Designing an antibody Fv against a Prochlorococcus annexin

The target is an annexin from the cyanobacterium Prochlorococcus, and the sequence shown may be only one domain of it. The structures and the binding outcomes described here are all computed; nothing has been measured.

Target sequence: MKEMHNENNIMTSSAKKYNHYQNSSNKYSEFDKRKLRGKMNNLFNGSAEDKLKALNLAEELADKSTLPILRRGLKDMDPEIVELSASLIGKFK

The binder is an antibody Fv, a heavy-chain and a light-chain variable domain. Residues are counted sequentially along each chain, not by an antibody numbering scheme.

Starting design: VH: EVQLQQSGPELVKPGASVKISCKASGYNFTAGLMNWMKQSPEKSLEWIGEIMIVLDEVTDNQKFKAKATLTVDKSSSTAYMQLKSLTSEDSAVYYCARIGQGYWGQGTSVTVSS VL: DIVLTQSPASLAVSLGQRATISCRASESVVLDGKSWLQWYQQKPGQPPKVLIYAGSNLASGVPARFSGSGSGTDFSLNIHPVEEDDIAMYFCQQIAEFPYTFGGGTKLEIK

Backbone model:
């Protein structure tokens, strides 16, 4: 088992975040993406708490295939859901 | 409180262009959607298009794509719709709206007459 | 395009009675378990005002005598009891898919 140490690479925080986004998106199969989007849609039909869970999943997937779900968030009656959805959409700009 | 304040009535001649403004207040304009509708004198309503402000992305009703151009100015929280090559069939009341939330502007009457 | 057909086009109802307005969609407006169907009231010289969202949810500040029901392609707006303040045009709208579309409207009058 590899030993855990504080001697990690000197990559900047921004560079790590960008690489994580691309790696996460590339590692999901189309089947996995479809399954996650289905879960997000179910959560979006639920409570405000469920919708926040859906937005967390959309952020973790970090994939343009979540844009239709996020656009639905912009039509929500809850201002928090609207603003979080817009924030996630803005990451693809 | 959410308000959408539209520009005043327009009386114009055929072939002219008009630009209708819709100034938003009381919510996070950049996070929202802005939609435009046409209401004919017979009271029928038609959707013209939507702008997703955060991406500056317009989705047009194909019926109005050659007629209407949708834009926003984020710094002034104002949406615009330009109507071009006006004919008498463009005479209507035009609305901006936050369509999912159900907030509408007061409407802008456009009258095209020779 | 999803065509919404409202019926009747005109309705006259006595005060205190029930008014029922139908909206039929050419395709389902239920997408991913949510109805994307709204009801509006429009009084002369005013913009439309949302009454019902998501098929059956009463909008804030709207009296409980308004209700929405239905699913899939068949939706109804009910007003019971009808009051004088309800004289208006009523429209349904779908926001499930582009282009968004409206019903042709129903004029409610008091007899």
């Amino acid at each position: 088992m590899k030993e855990m140490h504080n001697e990690n690479n000197i990559m900047t925080s921004s560079a790590k975040k960008y690489n994580h986004y691309q790696n996460s998106s590339n590692k999901y199969s189309e089947f996995d993406k479809r399954k996650l989007r289905g879960k997000m849609n179910n959560l979006f039909n639920g409570s405000a708490e469920d919708k926040l869970k859906a937005l967390n999943l959309a952020e973790e997937l970090a994939d343009k295939s979540t844009l239709p779900i996020l656009r639905r968030g912009l039509k929500d009656m809850d201002p928090e859901i609207v603003e979080l959805s817009a924030s996630l959409i803005g990451k693809f700009k | 409180e959410v308000q959408l304040q539209q520009s005043g009535p327009e009386l114009v001649k055929p072939g002219a262009s008009v630009k209708i403004s819709c100034k938003a207040s009381g919510y996070n304009f950049t996070a929202g959607l802005m939609n435009w509708m046409k209401q004919s004198p017979e009271k029928s309503l038609e959707w013209i298009g939507e702008i997703m402000i955060v991406l500056d992305e317009v989705t047009d009703n194909q019926k109005f794509k050659a007629k209407a151009t949708l834009t926003v100015d984020k710094s002034s929280s104002t949406a615009y719709m330009q109507l071009k090559s006006l004919t008498s069939e463009d005479s209507a009341v035009y609305y901006c709206a936050r369509i999912g939330q159900g907030y509408w502007g007061q409407g802008t009457s456009v009258t095209v007459s020779s | 395009d999803i065509v919404l057909t409202q019926s009747p086009a005109s309705l006259a109802v006595s005060l205190g009675q029930r008014a029922t307005i139908s909206c039929r969609a050419s395709e389902s407006v239920v997408l991913d378990g949510k109805s994307w169907l709204q009801w509006y009231q429009q009084k002369p010289g005013q913009p439309p005002k949302v009454l019902i969202y998501a098929g059956s949810n009463l909008a804030s500040g709207v009296p409980a005598r308004f209700s929405g029901s239905g699913s899939g392609t068949d939706f109804s707006l009910n007003i019971h009891p009808v009051e004088e303040d309800d004289i208006a045009m009523y429209f349904c709208q779908q926001i499930a898919e582009f282009p968004y579309t409206f019903g042709g409207g129903t004029k409610l009058e008091i007899k």

The starting design sits on a mostly helical surface that mixes greasy and positively charged residues. Heavy-chain Leu33, Met52, Val54 and Leu55 cover target Leu74 and Ile89, while heavy-chain Glu50 and Glu57 form salt bridges with target Arg71. Heavy-chain Gln101 hydrogen-bonds through its side chain to the backbone of target Leu74 and Asp76. The light chain covers the neighbouring side, around target Asn41, Asn45, Arg72, Lys75 and Met77. Light-chain Asp32 forms a salt bridge with Arg72, and light-chain Trp36 lies against Arg72 and Lys75. This design is the first parent.

1. Light-chain Lys34, in CDR-L1, sits near target Asn45 and Arg72. What does the mutation Lys34 to Gln do? Predicted binding is improved, and this design becomes the parent. The lysine only grazes Asn45, whereas the glutamine hydrogen-bonds to Arg72. The likely reason is charge: a neutral, polar side chain suits a positive arginine better than another positive one. The gain comes despite the loss of a hydrogen bond between light-chain Tyr100 and target Lys75.

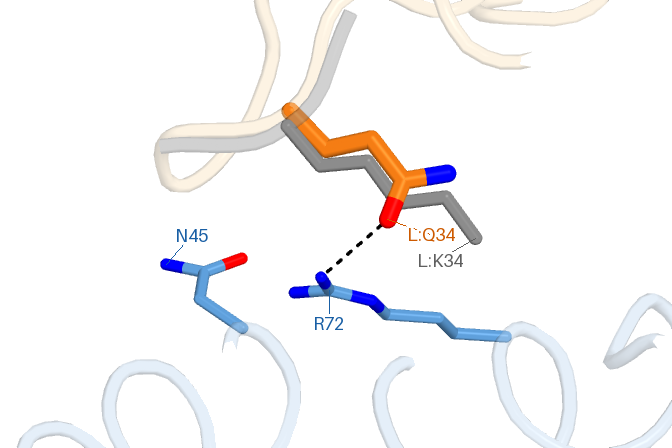
Light-chain Lys34 to Gln, with the old side chain in gray, the new one in orange, and target Asn45 and Arg72 in blue. Each close-up shows one of several predicted models, with close polar atoms joined by dashes; the text goes by what most predictions agree on, which may be fewer bonds.

2. Light-chain Val30 is also in CDR-L1, but has no steady contact with the target. Does it matter if Val30 to Ile adds a little greasy bulk? This design comes out behind in the prediction, so the parent stays. Neither side chain makes a lasting contact, so the interface does not explain the loss. The extra bulk may disturb the loop itself, but that is only a guess.

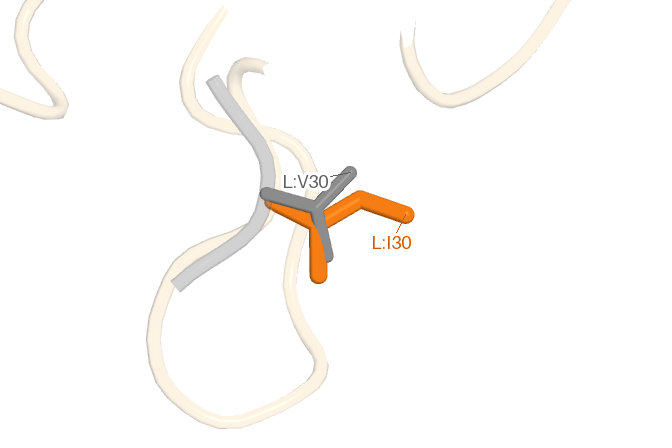
Light-chain Val30 to Ile, with no target residue close enough to be drawn.

3. Heavy-chain Leu33, in CDR-H1, rests against target Leu74 and Lys75. Can Leu33 to Ile, a swap between side chains of equal size, serve the same spot? Predicted binding is sharply reduced, and the parent is kept. The leucine's contacts have no dependable replacement, because the model finds no trustworthy placement for the new design. Since both side chains are greasy, the difference in branching probably matters here.

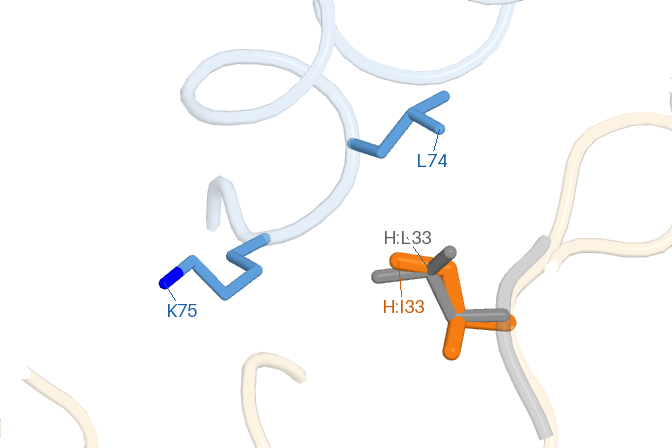
Heavy-chain Leu33 to Ile, beside target Leu74 and Lys75.

4. Heavy-chain Ala31, in CDR-H1, is a small residue lying against target Glu83. What if Ala31 to Trp puts a large aromatic ring there? The mutation is expected to reduce affinity by a wide margin, and the parent remains. Alanine's modest contact with Glu83 gives way to a complex the model cannot place reliably. Size is the plainest explanation: tryptophan is probably too bulky for a position where the two surfaces already meet closely.

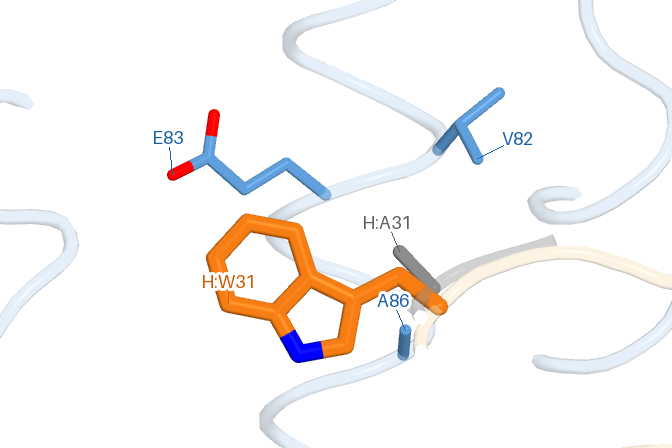
Heavy-chain Ala31 to Trp, beside target Val82, Glu83 and Ala86.

5. Light-chain Asp32, in CDR-L1, touches target Asn41 and makes a backbone hydrogen bond to Asn45. In the current parent its salt bridge with Arg72 is no longer seen. What follows from Asp32 to Asn, which removes the negative charge but hardly changes the size? There is a predicted gain, and this design is the new parent. Asparagine keeps both contacts, which suggests that the charge was not needed. A backbone hydrogen bond from heavy-chain Val54 to target Lys93 also appears, though the local contacts do not show why.

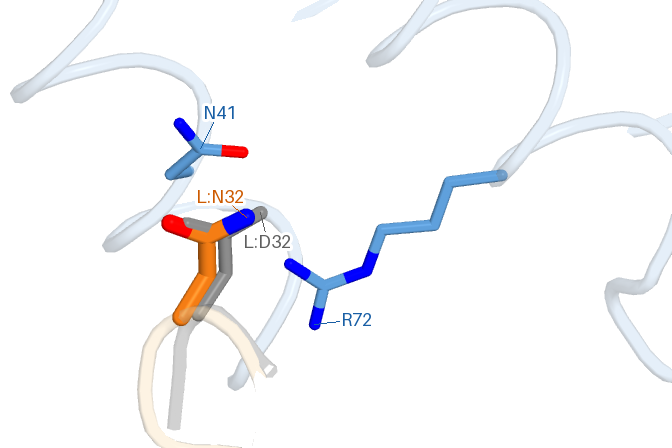
Light-chain Asp32 to Asn, beside target Asn41 and Arg72.

6. Two mutations come together here: heavy-chain Gln101 to Leu in CDR-H3, and light-chain Tyr53 to Ala in CDR-L2. How does the pair fare? Predicted binding is reduced, and the parent stands. Gln101 hydrogen-bonds to the backbone of target Leu74 and Asp76 and also touches Met77; leucine keeps only greasy contacts, with Met77 and Pro79. At position 53, alanine still reaches Met77, but with less surface. Losing the polar side chain at 101 may well hurt, yet the pair cannot show which mutation costs more.

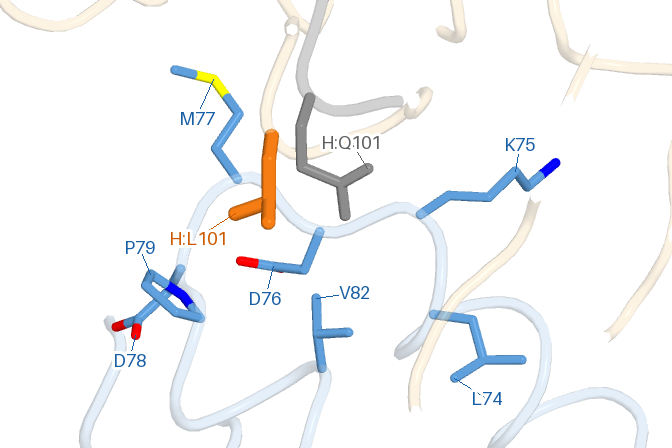
Heavy-chain Gln101 to Leu, beside target Leu74, Lys75, Asp76, Met77, Asp78, Pro79 and Val82.

7. Heavy-chain Val54, in CDR-H2, lies against target Ile89, and its backbone hydrogen-bonds to Lys93. What does one more carbon do, in Val54 to Leu? This design falls far behind in the prediction, leaving the parent in place. Leucine still meets Ile89, but the backbone hydrogen bond to Lys93 is gone. The larger side chain may push the loop slightly out of position.

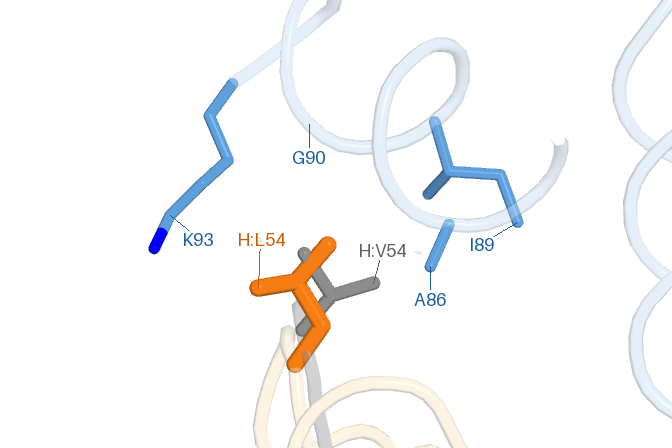
Heavy-chain Val54 to Leu, beside target Ala86, Ile89, Gly90 and Lys93.

8. Again two mutations arrive together: heavy-chain Gly100 to Asn in CDR-H3, and light-chain Tyr100 to Phe in CDR-L3. What do they do as a pair? The design comes out ahead in the prediction and becomes the parent. Glycine has only a faint contact with target Lys75 and Met77, while asparagine lies firmly against Lys75. Light-chain Tyr100 touches Lys75 lightly, and phenylalanine has no steady contact; light-chain Ile95 also loses its backbone hydrogen bond to Lys75. The new asparagine contact is a plausible source of the gain, but the two mutations are not separated.

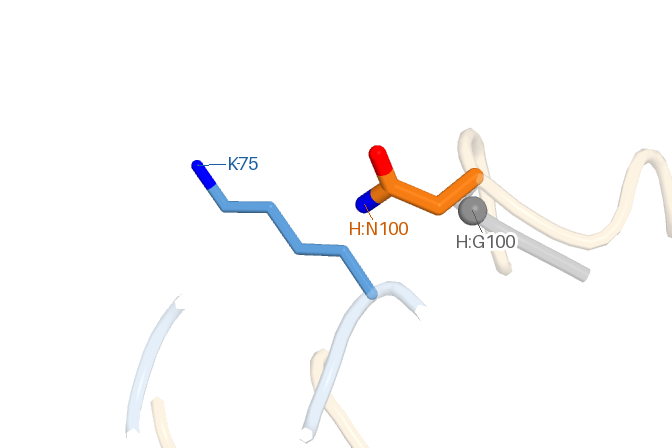
Heavy-chain Gly100 to Asn, beside target Lys75.

9. Light-chain Asn32 to Asp restores the earlier charge in CDR-L1, and light-chain Trp36 to Tyr changes a framework residue that lies against target Arg72 and Lys75. Where does this combination lead? It is expected to reduce affinity, so the parent is retained. Aspartate keeps the contacts with Asn41 and Asn45. Tyrosine gains a hydrogen bond to Arg72 but gives up the broad tryptophan contact with Arg72 and Lys75. That smaller aromatic surface may contribute, though the returning charge could too.

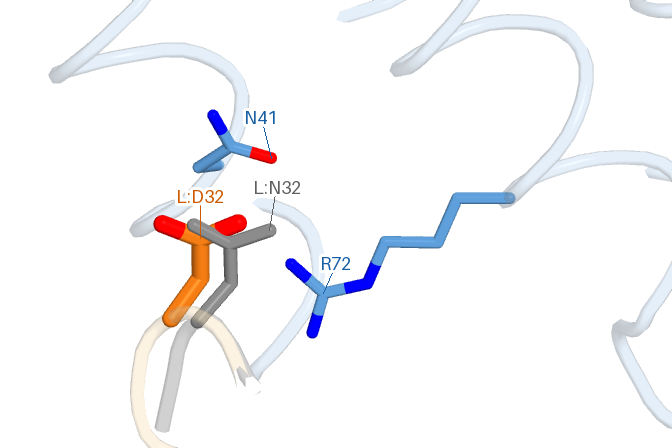
Light-chain Asn32 to Asp, beside target Asn41 and Arg72.

10. Would a negative charge near target Lys75 help? This design pairs heavy-chain Asn100 to Asp, in CDR-H3, with light-chain Ile95 to Leu, in CDR-L3. Predicted binding is essentially unchanged, and the parent stays. Aspartate lies against Lys75 just as asparagine does, without a salt bridge being seen, and residue 95 touches Lys75 only lightly in either form. With the contacts preserved, a flat result is reasonable, although two opposing effects could also cancel.

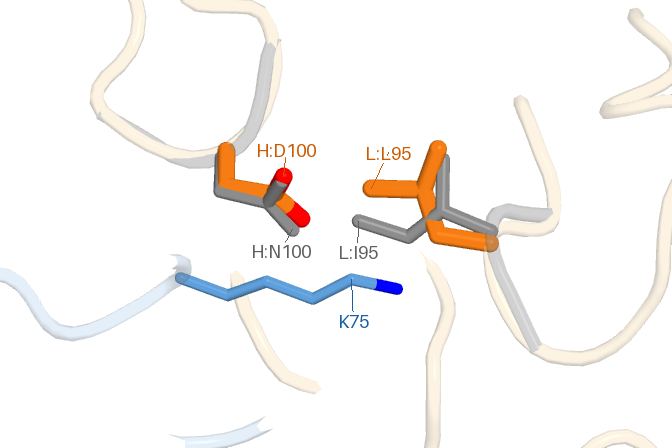
Heavy-chain Asn100 to Asp and light-chain Ile95 to Leu, beside target Lys75.

11. Light-chain Phe98, in CDR-L3, has no steady contact with the target in the parent. Is it therefore free to change, as in Phe98 to Leu? The prediction shows a large loss, and the parent holds. The leucine merely brushes target Asn6, so direct contacts do not account for the size of the drop. Perhaps the aromatic ring helps support the binder's own loops, a role that leucine would fill poorly.

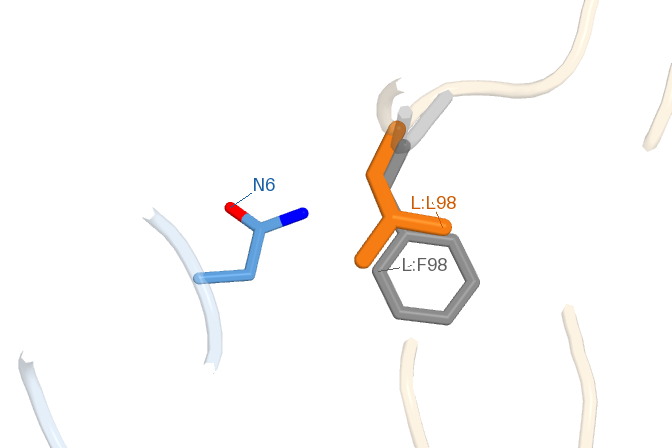
Light-chain Phe98 to Leu, beside target Asn6, with the old binder laid onto the new pose.

12. Back at heavy-chain Val54 in CDR-H2, how does Val54 to His, a larger and more polar side chain, compare? Predicted affinity drops steeply, and the parent is unchanged. The valine's contact with target Ile89 and its backbone hydrogen bond to Lys93 have no reliable counterpart, as the model cannot settle the complex. Histidine's size and polarity both seem ill suited to a place beside greasy Ile89.

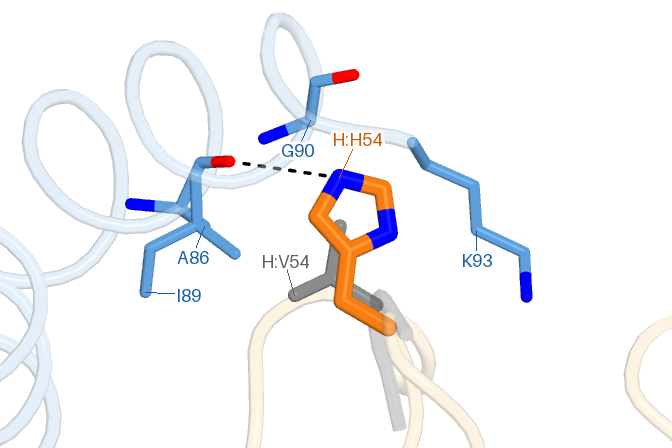
Heavy-chain Val54 to His, beside target Ala86, Ile89, Gly90 and Lys93.

13. Heavy-chain Leu33, in CDR-H1, can also be replaced by a longer, unbranched greasy residue. Does Leu33 to Met preserve its role? Predicted binding is again heavily reduced, and the parent remains. Methionine meets the same target residues, Leu74 and Lys75, so the list of contacts does not reveal the problem. A difference in shape is a fair inference, since greasiness is retained.

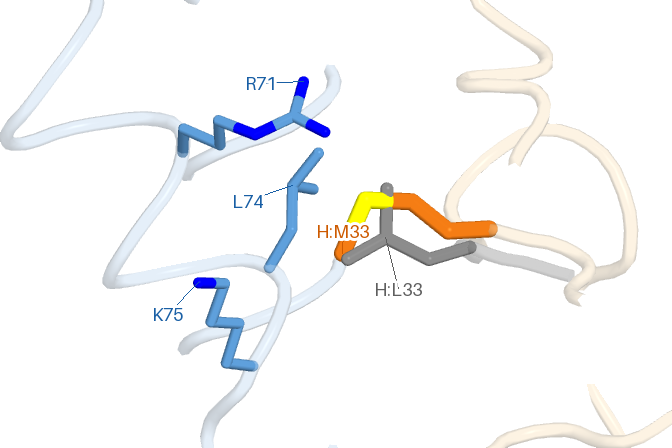
Heavy-chain Leu33 to Met, beside target Arg71, Leu74 and Lys75.

14. Light-chain Tyr53, in CDR-L2, lies against target Met77. Can a flexible, greasy side chain take over from the aromatic one, as in Tyr53 to Met? Predicted binding stays about the same, so the parent is not replaced. Methionine keeps the contact with Met77. Both side chains are sizeable and can offer greasy surface, which probably makes them interchangeable here.

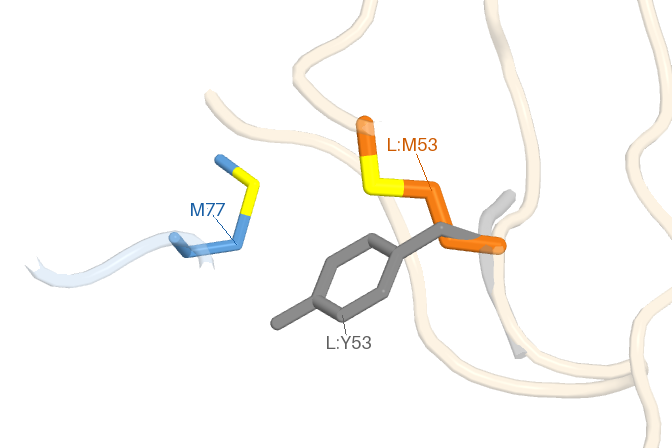
Light-chain Tyr53 to Met, beside target Met77.

15. Heavy-chain Val54 to Asp, in CDR-H2, places a negative charge near target Lys93, and heavy-chain Gln101 to Trp, in CDR-H3, brings in a large ring. What do they do together? The design is predicted to bind far less well, and the parent stays. Valine's contact with Ile89 and glutamine's hydrogen bonds to the backbone of Leu74 and Asp76 are no longer dependably modelled. A charge beside greasy Ile89 and a bulky ring at 101 are both plausible faults, but their shares cannot be divided.

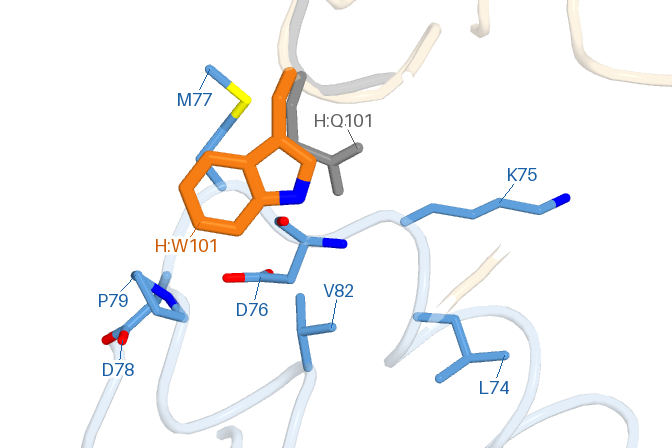
Heavy-chain Gln101 to Trp, beside target Leu74, Lys75, Asp76, Met77, Asp78, Pro79 and Val82, with the variant laid onto the earlier design's pose.

The overall best is therefore the design from paragraph 8. It carries heavy-chain Gly100 to Asn and light-chain Asp32 to Asn, Lys34 to Gln and Tyr100 to Phe, and its predicted binding is far better than that of the starting design.

Final design: VH: EVQLQQSGPELVKPGASVKISCKASGYNFTAGLMNWMKQSPEKSLEWIGEIMIVLDEVTDNQKFKAKATLTVDKSSSTAYMQLKSLTSEDSAVYYCARINQGYWGQGTSVTVSS VL: DIVLTQSPASLAVSLGQRATISCRASESVVLNGQSWLQWYQQKPGQPPKVLIYAGSNLASGVPARFSGSGSGTDFSLNIHPVEEDDIAMYFCQQIAEFPFTFGGGTKLEIK

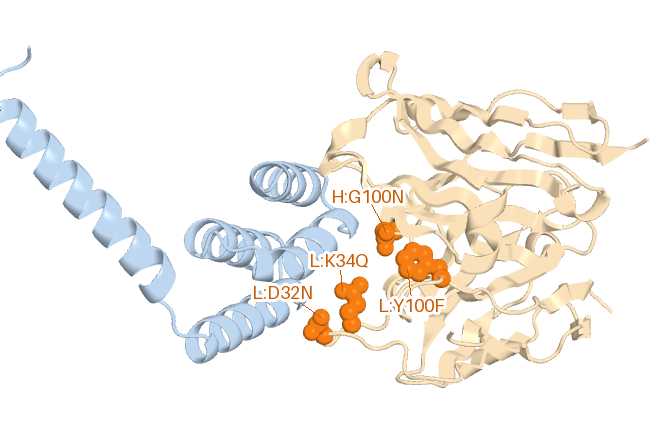
The whole final complex, with the target in pale blue, the binder in pale orange, and the side chains that differ from the start as orange spheres.

What does this target want from a binder? The predictions favor a closely fitted greasy core from the heavy chain: leucine at 33, facing target Leu74 and Lys75, and valine at 54, facing Ile89. Even similar greasy replacements at these positions cost a great deal. Heavy-chain position 31 favors a small residue beside Glu83, and tryptophan there is best avoided. At heavy-chain 101, a polar glutamine that reaches the backbone of Leu74 and Asp76 looks preferable to leucine or tryptophan, though both were tried only alongside other mutations.

Around target Arg72, the predictions favor neutral polar side chains on the light chain: glutamine at 34 rather than lysine, and asparagine at 32 rather than aspartate. Light-chain Trp36 probably deserves keeping for its broad contact with Arg72 and Lys75, but its replacement was not tested alone. Beside Met77, light-chain position 53 accepts tyrosine or methionine. Near Lys75, heavy-chain position 100 appears to accept asparagine or aspartate, again judged only in pairs. Finally, light-chain Phe98 is a reminder that a residue without a steady target contact can still matter to the predicted result.